Nanobody design against Stage V sporulation protein G from Halarsenatibacteraceae

Target sequence: MDITDVRIFPVSGSSNLKAFASLTLEDSFVVRGIKVIEGKNGLFASMPDREWKGSYYDVCFPVTNTLREDIQEQVLNGFNRASEKTG

Starting nanobody, numbered sequentially along the chain: EVQLVESGGGLVQPGGSLRLSCTASGMDGNIILMGWYRQAPGNQRELAATIFFFGITNYADSVKGRFTISRDKNTVYLQMNSLKPEDTAVYYCHLLLKIPEYGYKNYWGQGTQVTVSS

Predicted starting complex, target first:
Amino acid sequence: MDITDVRIFPVSGSSNLKAFASLTLEDSFVVRGIKVIEGKNGLFASMPDREWKGSYYDVCFPVTNTLREDIQEQVLNGFNRASEKTG
Amino acid sequence: EVQLVESGGGLVQPGGSLRLSCTASGMDGNIILMGWYRQAPGNQRELAATIFFFGITNYADSVKGRFTISRDKNTVYLQMNSLKPEDTAVYYCHLLLKIPEYGYKNYWGQGTQVTVSS
């Protein structure tokens, strides 16, 4: 399954939330609301989630490890490229 | 600390069945998935089956139709039917957590041997 588009929407003035992202799968399905978060061990992409009974659950997610790693890599690479241009 | 305790491996004849179990404890985040990977001698560790929090499953093509993954709270099971010699491997329990401020983190059990031989 191919990620065919990634878009980064930087967030200024925030503490650990650095950007929102969207991705398109197979030119056919858009996932919006991905967050680029600066965590304690570095940046990561957080899938869209929802609170239920005090806990958070991803509402959409990759079922294969390959796609999971690809999402992290492409979103974070996109963020790094966007950050270098605005630097 | 996160601990994964596996059981259920052993020696079985071709065509036989085994059931693996793995119980997770000490989690500091939300379970995204649990599952089983396997590694035969000289090979890379490969996916056998995964199950997500809401019951969505994913299987390697080589085990589809013969293996069934299921979950009861923090315990994941792998029912292995119609076993073949090529299923011989060390089977590792796998846990993926989403941890606040750290993101997604993988955890692995110590492995349990499954041997299918005539």

All structures and binding effects described here come from computation, and none has been measured.

1. What do p.Ile32Asn, p.Phe52Ile and p.Lys98Asn do to the starting binder? Its Ile32 grazes target Asp58, and Phe52 rests on target Phe61 and Val63. Lys98, in CDR3, forms salt bridges with target Asp49 and Asp58 and hydrogen bonds to Ser46 and the Met47 backbone.

Prediction: The variant ranks lower, so the start remains the incumbent. No reliable pose emerges, but a short, neutral asparagine probably cannot replace lysine between the acidic side chains.

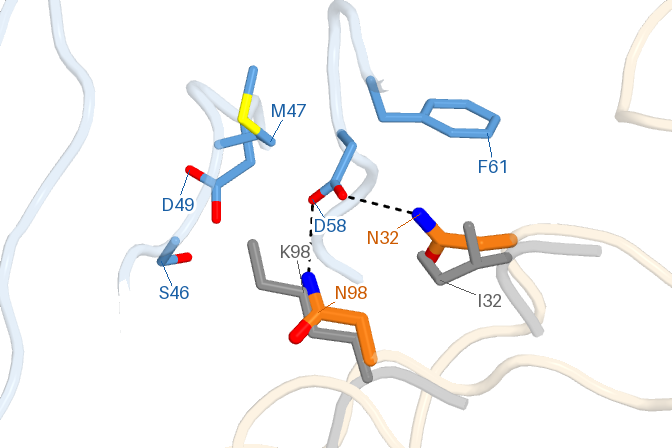
Changes p.Lys98Asn and p.Ile32Asn near target Ser46, Asp49 and Asp58, with old side chains gray, new ones orange and target residues blue. Dashes in these pictures mark polar contacts in a single prediction; the text counts only contacts that most of the models share.

2. How does the binder respond to p.Ile32Gln, p.Asn58Val, p.Leu96Arg and p.Lys105Phe? Ile32 and Asn58 skim target Asp58 and Val63, respectively. Leu96 lies against target Arg68, and Lys105 has no steady partner.

Prediction: These changes are expected to enhance affinity, and the variant becomes the incumbent. Val58 packs on target Val63 and Phe105 on target Lys40, while Gln32 makes only light contact. Binder Phe53 gains target Trp52, and Glu101 trades target Lys40 for Asn16. Added nonpolar packing may outweigh the like charges of Arg96 and target Arg68, which now touch.

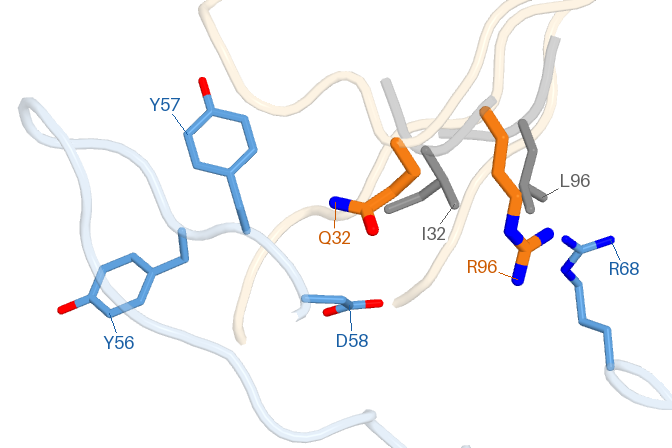
Changes p.Leu96Arg and p.Ile32Gln with target Tyr56, Tyr57, Asp58 and Arg68.

3. What follows from p.Asn30Asp, p.Glu101Tyr and p.Phe105Arg? Asn30 hydrogen bonds to the target's Tyr56 backbone, Glu101 to its Asn16, and Phe105 leans on its Lys40.

Prediction: The combination is expected to hurt and is dropped. Asp30 adds a bond to target Ser55, but Tyr101 only brushes Asn16, and Arg105 finds no partner. Binder Tyr102 also loses its backbone bond to target Lys40, suggesting a loosened CDR3 tip.

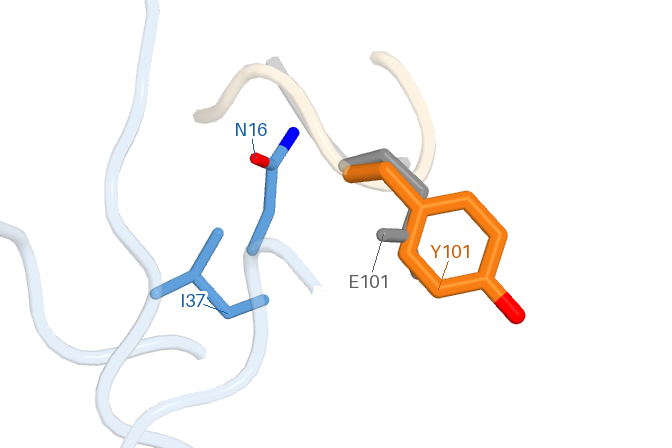
Change p.Glu101Tyr beside target Asn16 and Ile37.

4. Where do p.Phe53Leu, p.Gly103Asp and p.Phe105Pro lead? Phe53, in CDR2, packs against target Trp52 and Tyr57. Gly103 lightly touches target Phe44, and Phe105 meets target Lys40.

Prediction: This set is computed to be unfavorable, and the incumbent stays. Asp103 bonds to target Asn41, but Pro105 makes no lasting contact and Leu53 only grazes the surface. Leucine may cover the target's aromatic rings less well than phenylalanine.

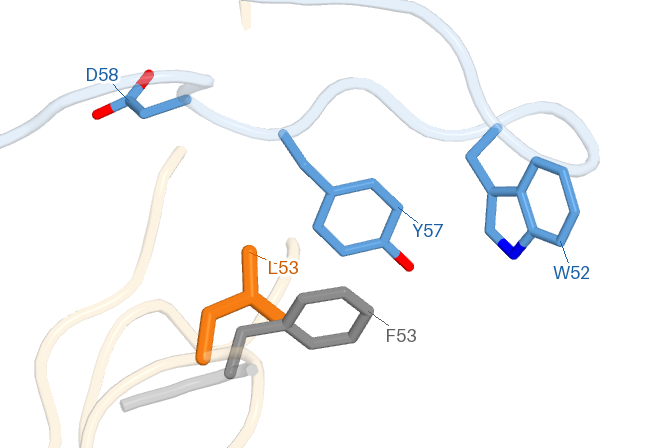
Change p.Phe53Leu near target Trp52, Tyr57 and Asp58.

5. What is the effect of p.Asp28Leu with p.Arg96Gln? Asp28, in CDR1, has no steady target contact, while Arg96 packs on the like-charged target Arg68.

Prediction: The pair is predicted to be deleterious and is set aside. Leu28 remains uninvolved, and Gln96 scarcely reaches Arg68. Arginine's packing may be worth more than relief from repulsion, although the change at 28 could also contribute.

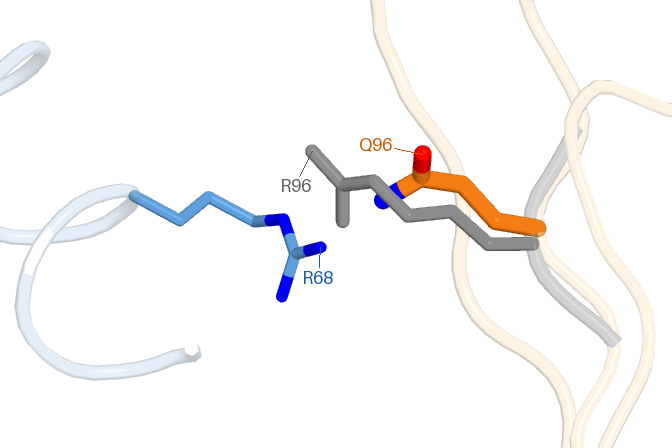
Change p.Arg96Gln beside target Arg68.

6. How do p.Gly29Asp, p.Val58Glu and p.Glu101Asp fare? Gly29 has no regular partner, Val58 sits on target Val63, and Glu101 hydrogen bonds to target Asn16.

Prediction: The variant ranks far lower and is discarded. Asp29 packs on target Ser55, but Glu58 leaves Val63 and the shorter Asp101 loses the Asn16 bonds. A carboxylate is probably a poor match for that nonpolar valine.

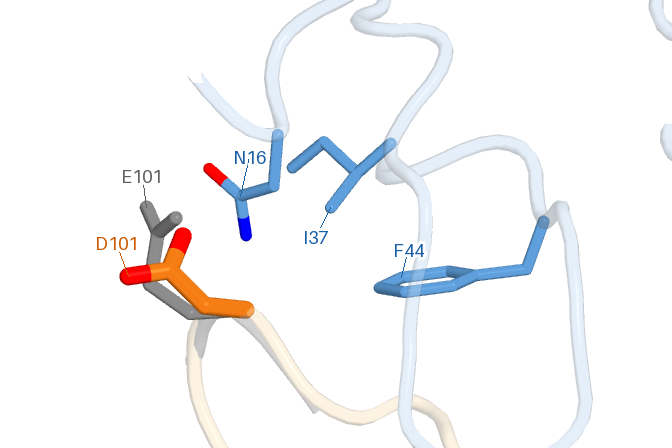
Change p.Glu101Asp among target Asn16, Ile37 and Phe44.

7. What happens with p.Phe53Tyr, p.Ile56Lys, p.Tyr102Asp and p.Phe105Leu? Phe53 covers target Trp52 and Tyr57, and Ile56 just reaches target Phe61. Tyr102 and Phe105 both pack on target Lys40, with Tyr102 adding a backbone bond.

Prediction: Together they are expected to reduce affinity sharply, so the incumbent holds. The model cannot place the variant confidently, leaving no contacts from which to identify a cause.

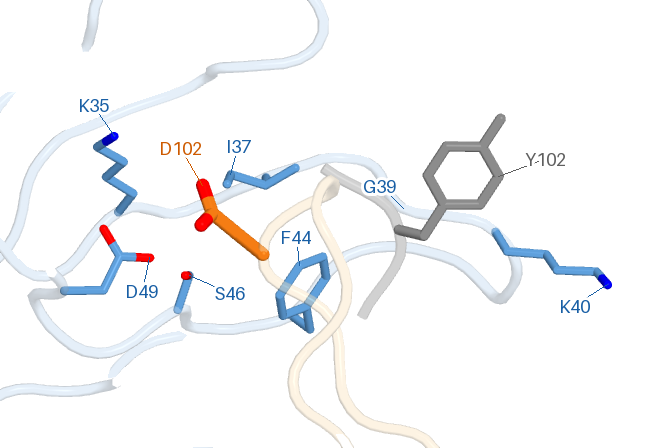
Change p.Tyr102Asp overlaid on the incumbent's pose, near target Gly39, Lys40 and Phe44.

8. What comes of p.Glu101Gly and p.Tyr102Pro at the CDR3 tip? Glu101 bonds to target Asn16, while Tyr102 pairs backbone to backbone with target Lys40.

Prediction: The pair is computed to be strongly unfavorable and is not kept. No dependable pose is found. Proline lacks a backbone amide hydrogen and glycine adds flexibility, so the loop may lose its shape.

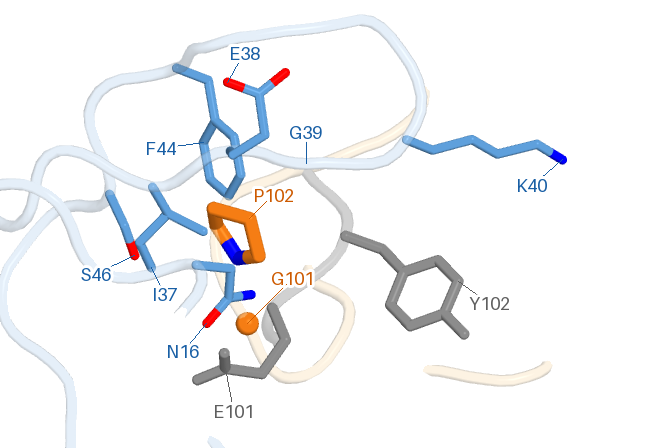
Changes p.Tyr102Pro and p.Glu101Gly overlaid on the incumbent's pose, near target Asn16, Lys40 and Phe44.

9. How do p.Phe52Ile and p.Phe105Ile affect the fit? Phe52 spans target Phe61 and Val63, and Phe105 rests on target Lys40.

Prediction: The changes are expected to help, making this variant the incumbent. Ile52 retains Phe61, Ile105 has no steady contact, and the pose shifts. Binder Gln32 now bonds to target Asp58 and packs on Phe61, while binder Leu33 reaches Val63. Smaller side chains may allow a better seating, though neither change is tested alone.

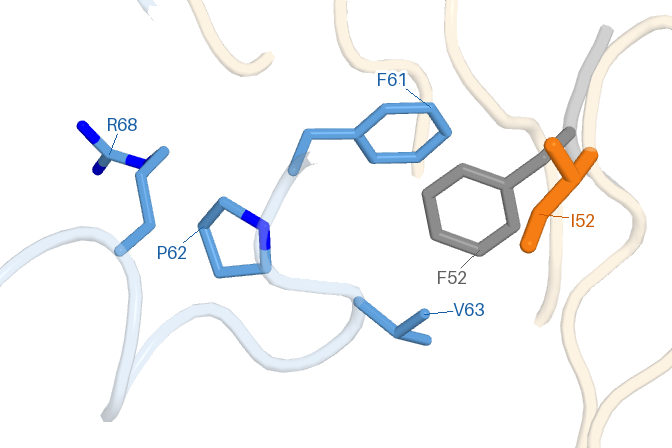
Change p.Phe52Ile with target Phe61, Pro62, Val63 and Arg68.

10. What results from p.Asn30Glu, p.Phe53Arg, p.Phe54Ile and p.Tyr102Arg? Asn30 skims target Tyr56 and Tyr57, Phe53 packs on that Tyr57, and Phe54 has no stable partner. Tyr102 lies on target Lys40 and Asn41.

Prediction: This variant ranks lower and is dropped. Glu30 picks up Tyr57, but Arg53 and Ile54 make no steady contact, and Arg102 keeps only Asn41. Lost aromatic packing at 53 is one plausible cost, and positive charge near Lys40 another.

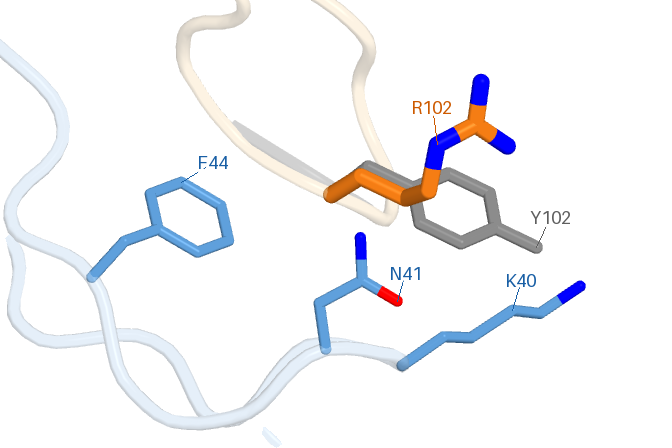
Change p.Tyr102Arg near target Lys40, Asn41 and Phe44.

11. What do p.Gln32Gly, p.Ile52Phe and p.Arg96Val bring? Gln32 bonds to target Asp58 and, like Ile52, packs on target Phe61. Arg96 lies along target Arg68 and now hydrogen bonds to target Asn65 and the Pro62 and Val63 backbone.

Prediction: They are predicted to be highly deleterious, and the incumbent is retained. Phe52 regains Val63, but Gly32 and Val96 lose their contacts, and binder His94 no longer bonds to Asn65. Neither small residue can supply side-chain hydrogen bonds, which likely explains much of the drop.

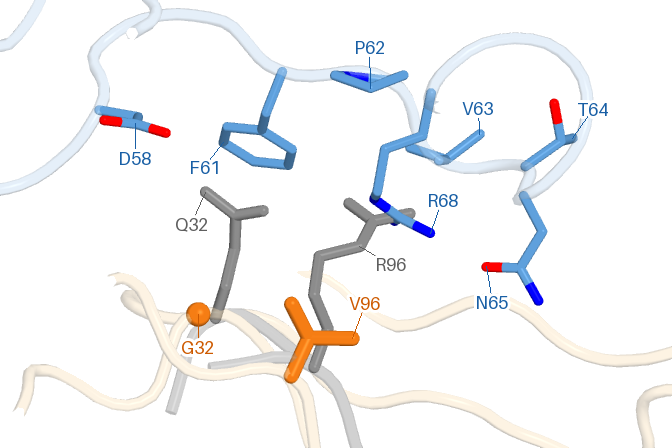
Changes p.Arg96Val and p.Gln32Gly beside target Asp58, Phe61 to Asn65, and Arg68.

12. How does the design take p.Gln32Ile, p.Phe54Pro, p.Val58Arg and p.Arg96Leu? Gln32 engages target Asp58 and Phe61, Phe54 lacks a steady partner, and Val58 packs on target Val63. Arg96 contacts target Pro62, Val63, Asn65 and Arg68.

Prediction: The set is expected to reduce affinity and is not carried forward. Ile32 and Leu96 still pack on Phe61 and Arg68, respectively, but make no hydrogen bonds. Arg58 only grazes Val63, and Pro54 stays unengaged. Packing alone seems insufficient at 32 and 96.

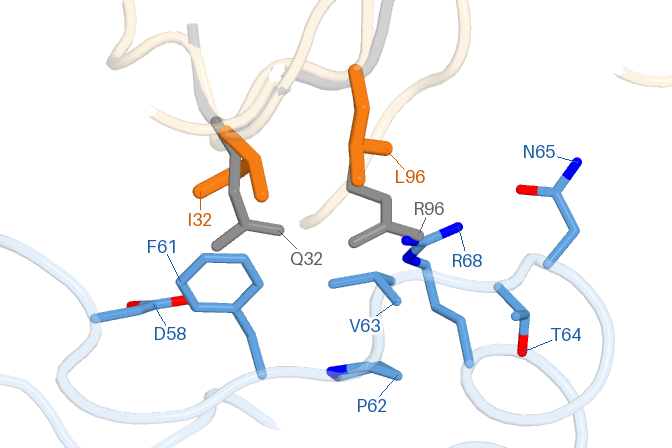
Changes p.Arg96Leu and p.Gln32Ile beside target Asp58, Phe61 to Asn65, and Arg68.

13. What happens in CDR3 with p.Lys98Arg, p.Tyr102Lys and p.Gly103Leu? Lys98 links target Ser46, Asp49 and Asp58. Tyr102 packs on target Lys40 and Asn41, and Gly103 brushes target Phe44.

Prediction: The variant is expected to hurt binding badly, leaving the incumbent in place. With no trustworthy pose, the cause is uncertain. Arginine preserves the charge at 98, but its broader tip, or leucine's bulk at 103, may not fit.

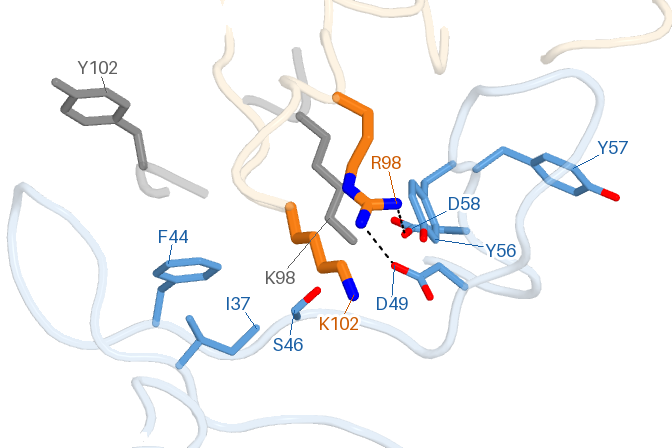
Changes p.Lys98Arg and p.Tyr102Lys near target Phe44, Ser46, Asp49 and Asp58.

14. What is the outcome of p.Ile56Glu, p.Tyr102Gln and p.Asn106Glu? Ile56 has no steady contact, Tyr102 rests on target Lys40 and Asn41, and Asn106 skims target Asn65 and Arg68.

Prediction: The combination is predicted to be beneficial and becomes the incumbent. Glu106 packs on Asn65 and forms a salt bridge with Arg68, which binder Tyr104 now also touches. Glu56 stays unengaged and Gln102 makes only light contact, so the new charge pair is the likeliest source of the gain.

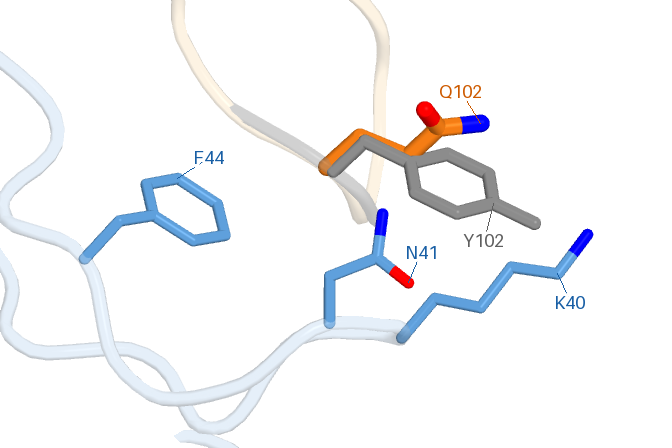
Change p.Tyr102Gln near target Lys40, Asn41 and Phe44.

15. How do p.Thr50Tyr and p.Gln102Arg compare with the incumbent? Thr50, in CDR2, grazes target Val63, and Gln102 brushes target Lys40, Asn41 and Phe44.

Prediction: The pair ranks lower and is set aside. Tyr50 gains nothing from its size. Arg102 packs on Asn41, but binder Glu106 loses its packing on target Asn65. Positive charge near Lys40 may again be a liability.

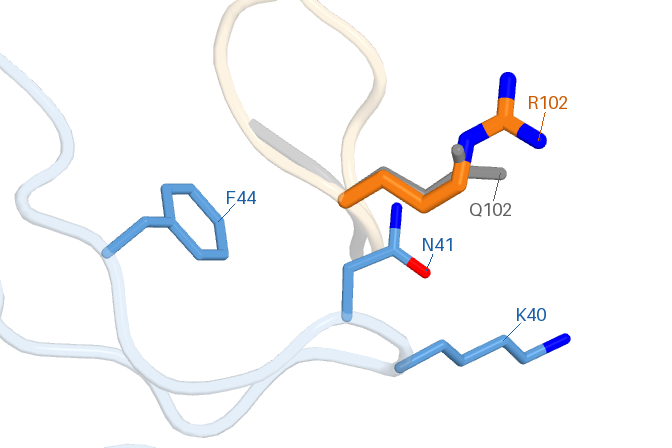
Change p.Gln102Arg near target Lys40, Asn41 and Phe44.

16. What follows p.Phe54Val and p.Tyr104Ile? Phe54 now packs on target Trp52 and Tyr57. Tyr104 hydrogen bonds to target Asp58 and the Met47 backbone, and packs on Asp58 and Arg68.

Prediction: These changes are computed to be unfavorable, and the incumbent stands. Val54 loses contact, while Ile104 keeps only Arg68. Binder Phe53 also leaves Tyr57, and Lys98 loses its bond to target Ser46. The missing rings and tyrosine hydroxyl probably weaken both patches.

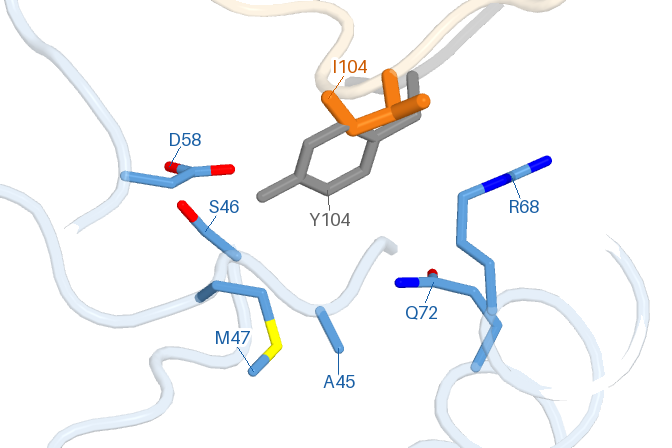
Change p.Tyr104Ile among target Ser46, Met47, Asp58 and Arg68.

The best design is variant 14, which ranks far higher than the start and has a confidently modelled interface. It carries p.Ile32Gln, p.Phe52Ile, p.Ile56Glu, p.Asn58Val, p.Leu96Arg, p.Tyr102Gln, p.Lys105Ile and p.Asn106Glu.

Final sequence: EVQLVESGGGLVQPGGSLRLSCTASGMDGNIQLMGWYRQAPGNQRELAATIIFFGETVYADSVKGRFTISRDKNTVYLQMNSLKPEDTAVYYCHLRLKIPEQGYIEYWGQGTQVTVSS

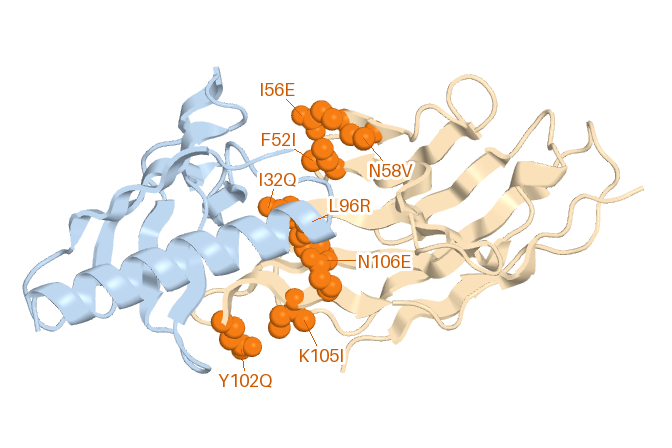
The final complex, with the target pale blue, the binder pale orange and side chains that differ from the start as orange spheres.

What does this target want from a binder? Because changes come in groups, individual preferences are inferred. The predictions favor Lys98, Tyr104 and Gln32 as charged or hydrogen-bonding partners for target Asp58, with Lys98 also reaching Ser46 and Asp49. They favor Arg96 for bonding to target Asn65 and the Pro62 and Val63 backbone, and an acidic residue at 106 opposite target Arg68. Binder Tyr37 and His94 add bonds to Asn65.

For packing, the predictions favor aliphatic Leu33, Ile52 and Val58 over target Phe61 and Val63, and phenylalanines at 53 and 54 against target Trp52 and Tyr57. They favor keeping Glu101, whose backbone bonds to target Lys40. They disfavor variants that replace Lys98, strip hydrogen-bonding groups from 32, 96 or 104, or put charge at 58 or 102, proline at 102, or larger residues in place of Gly103.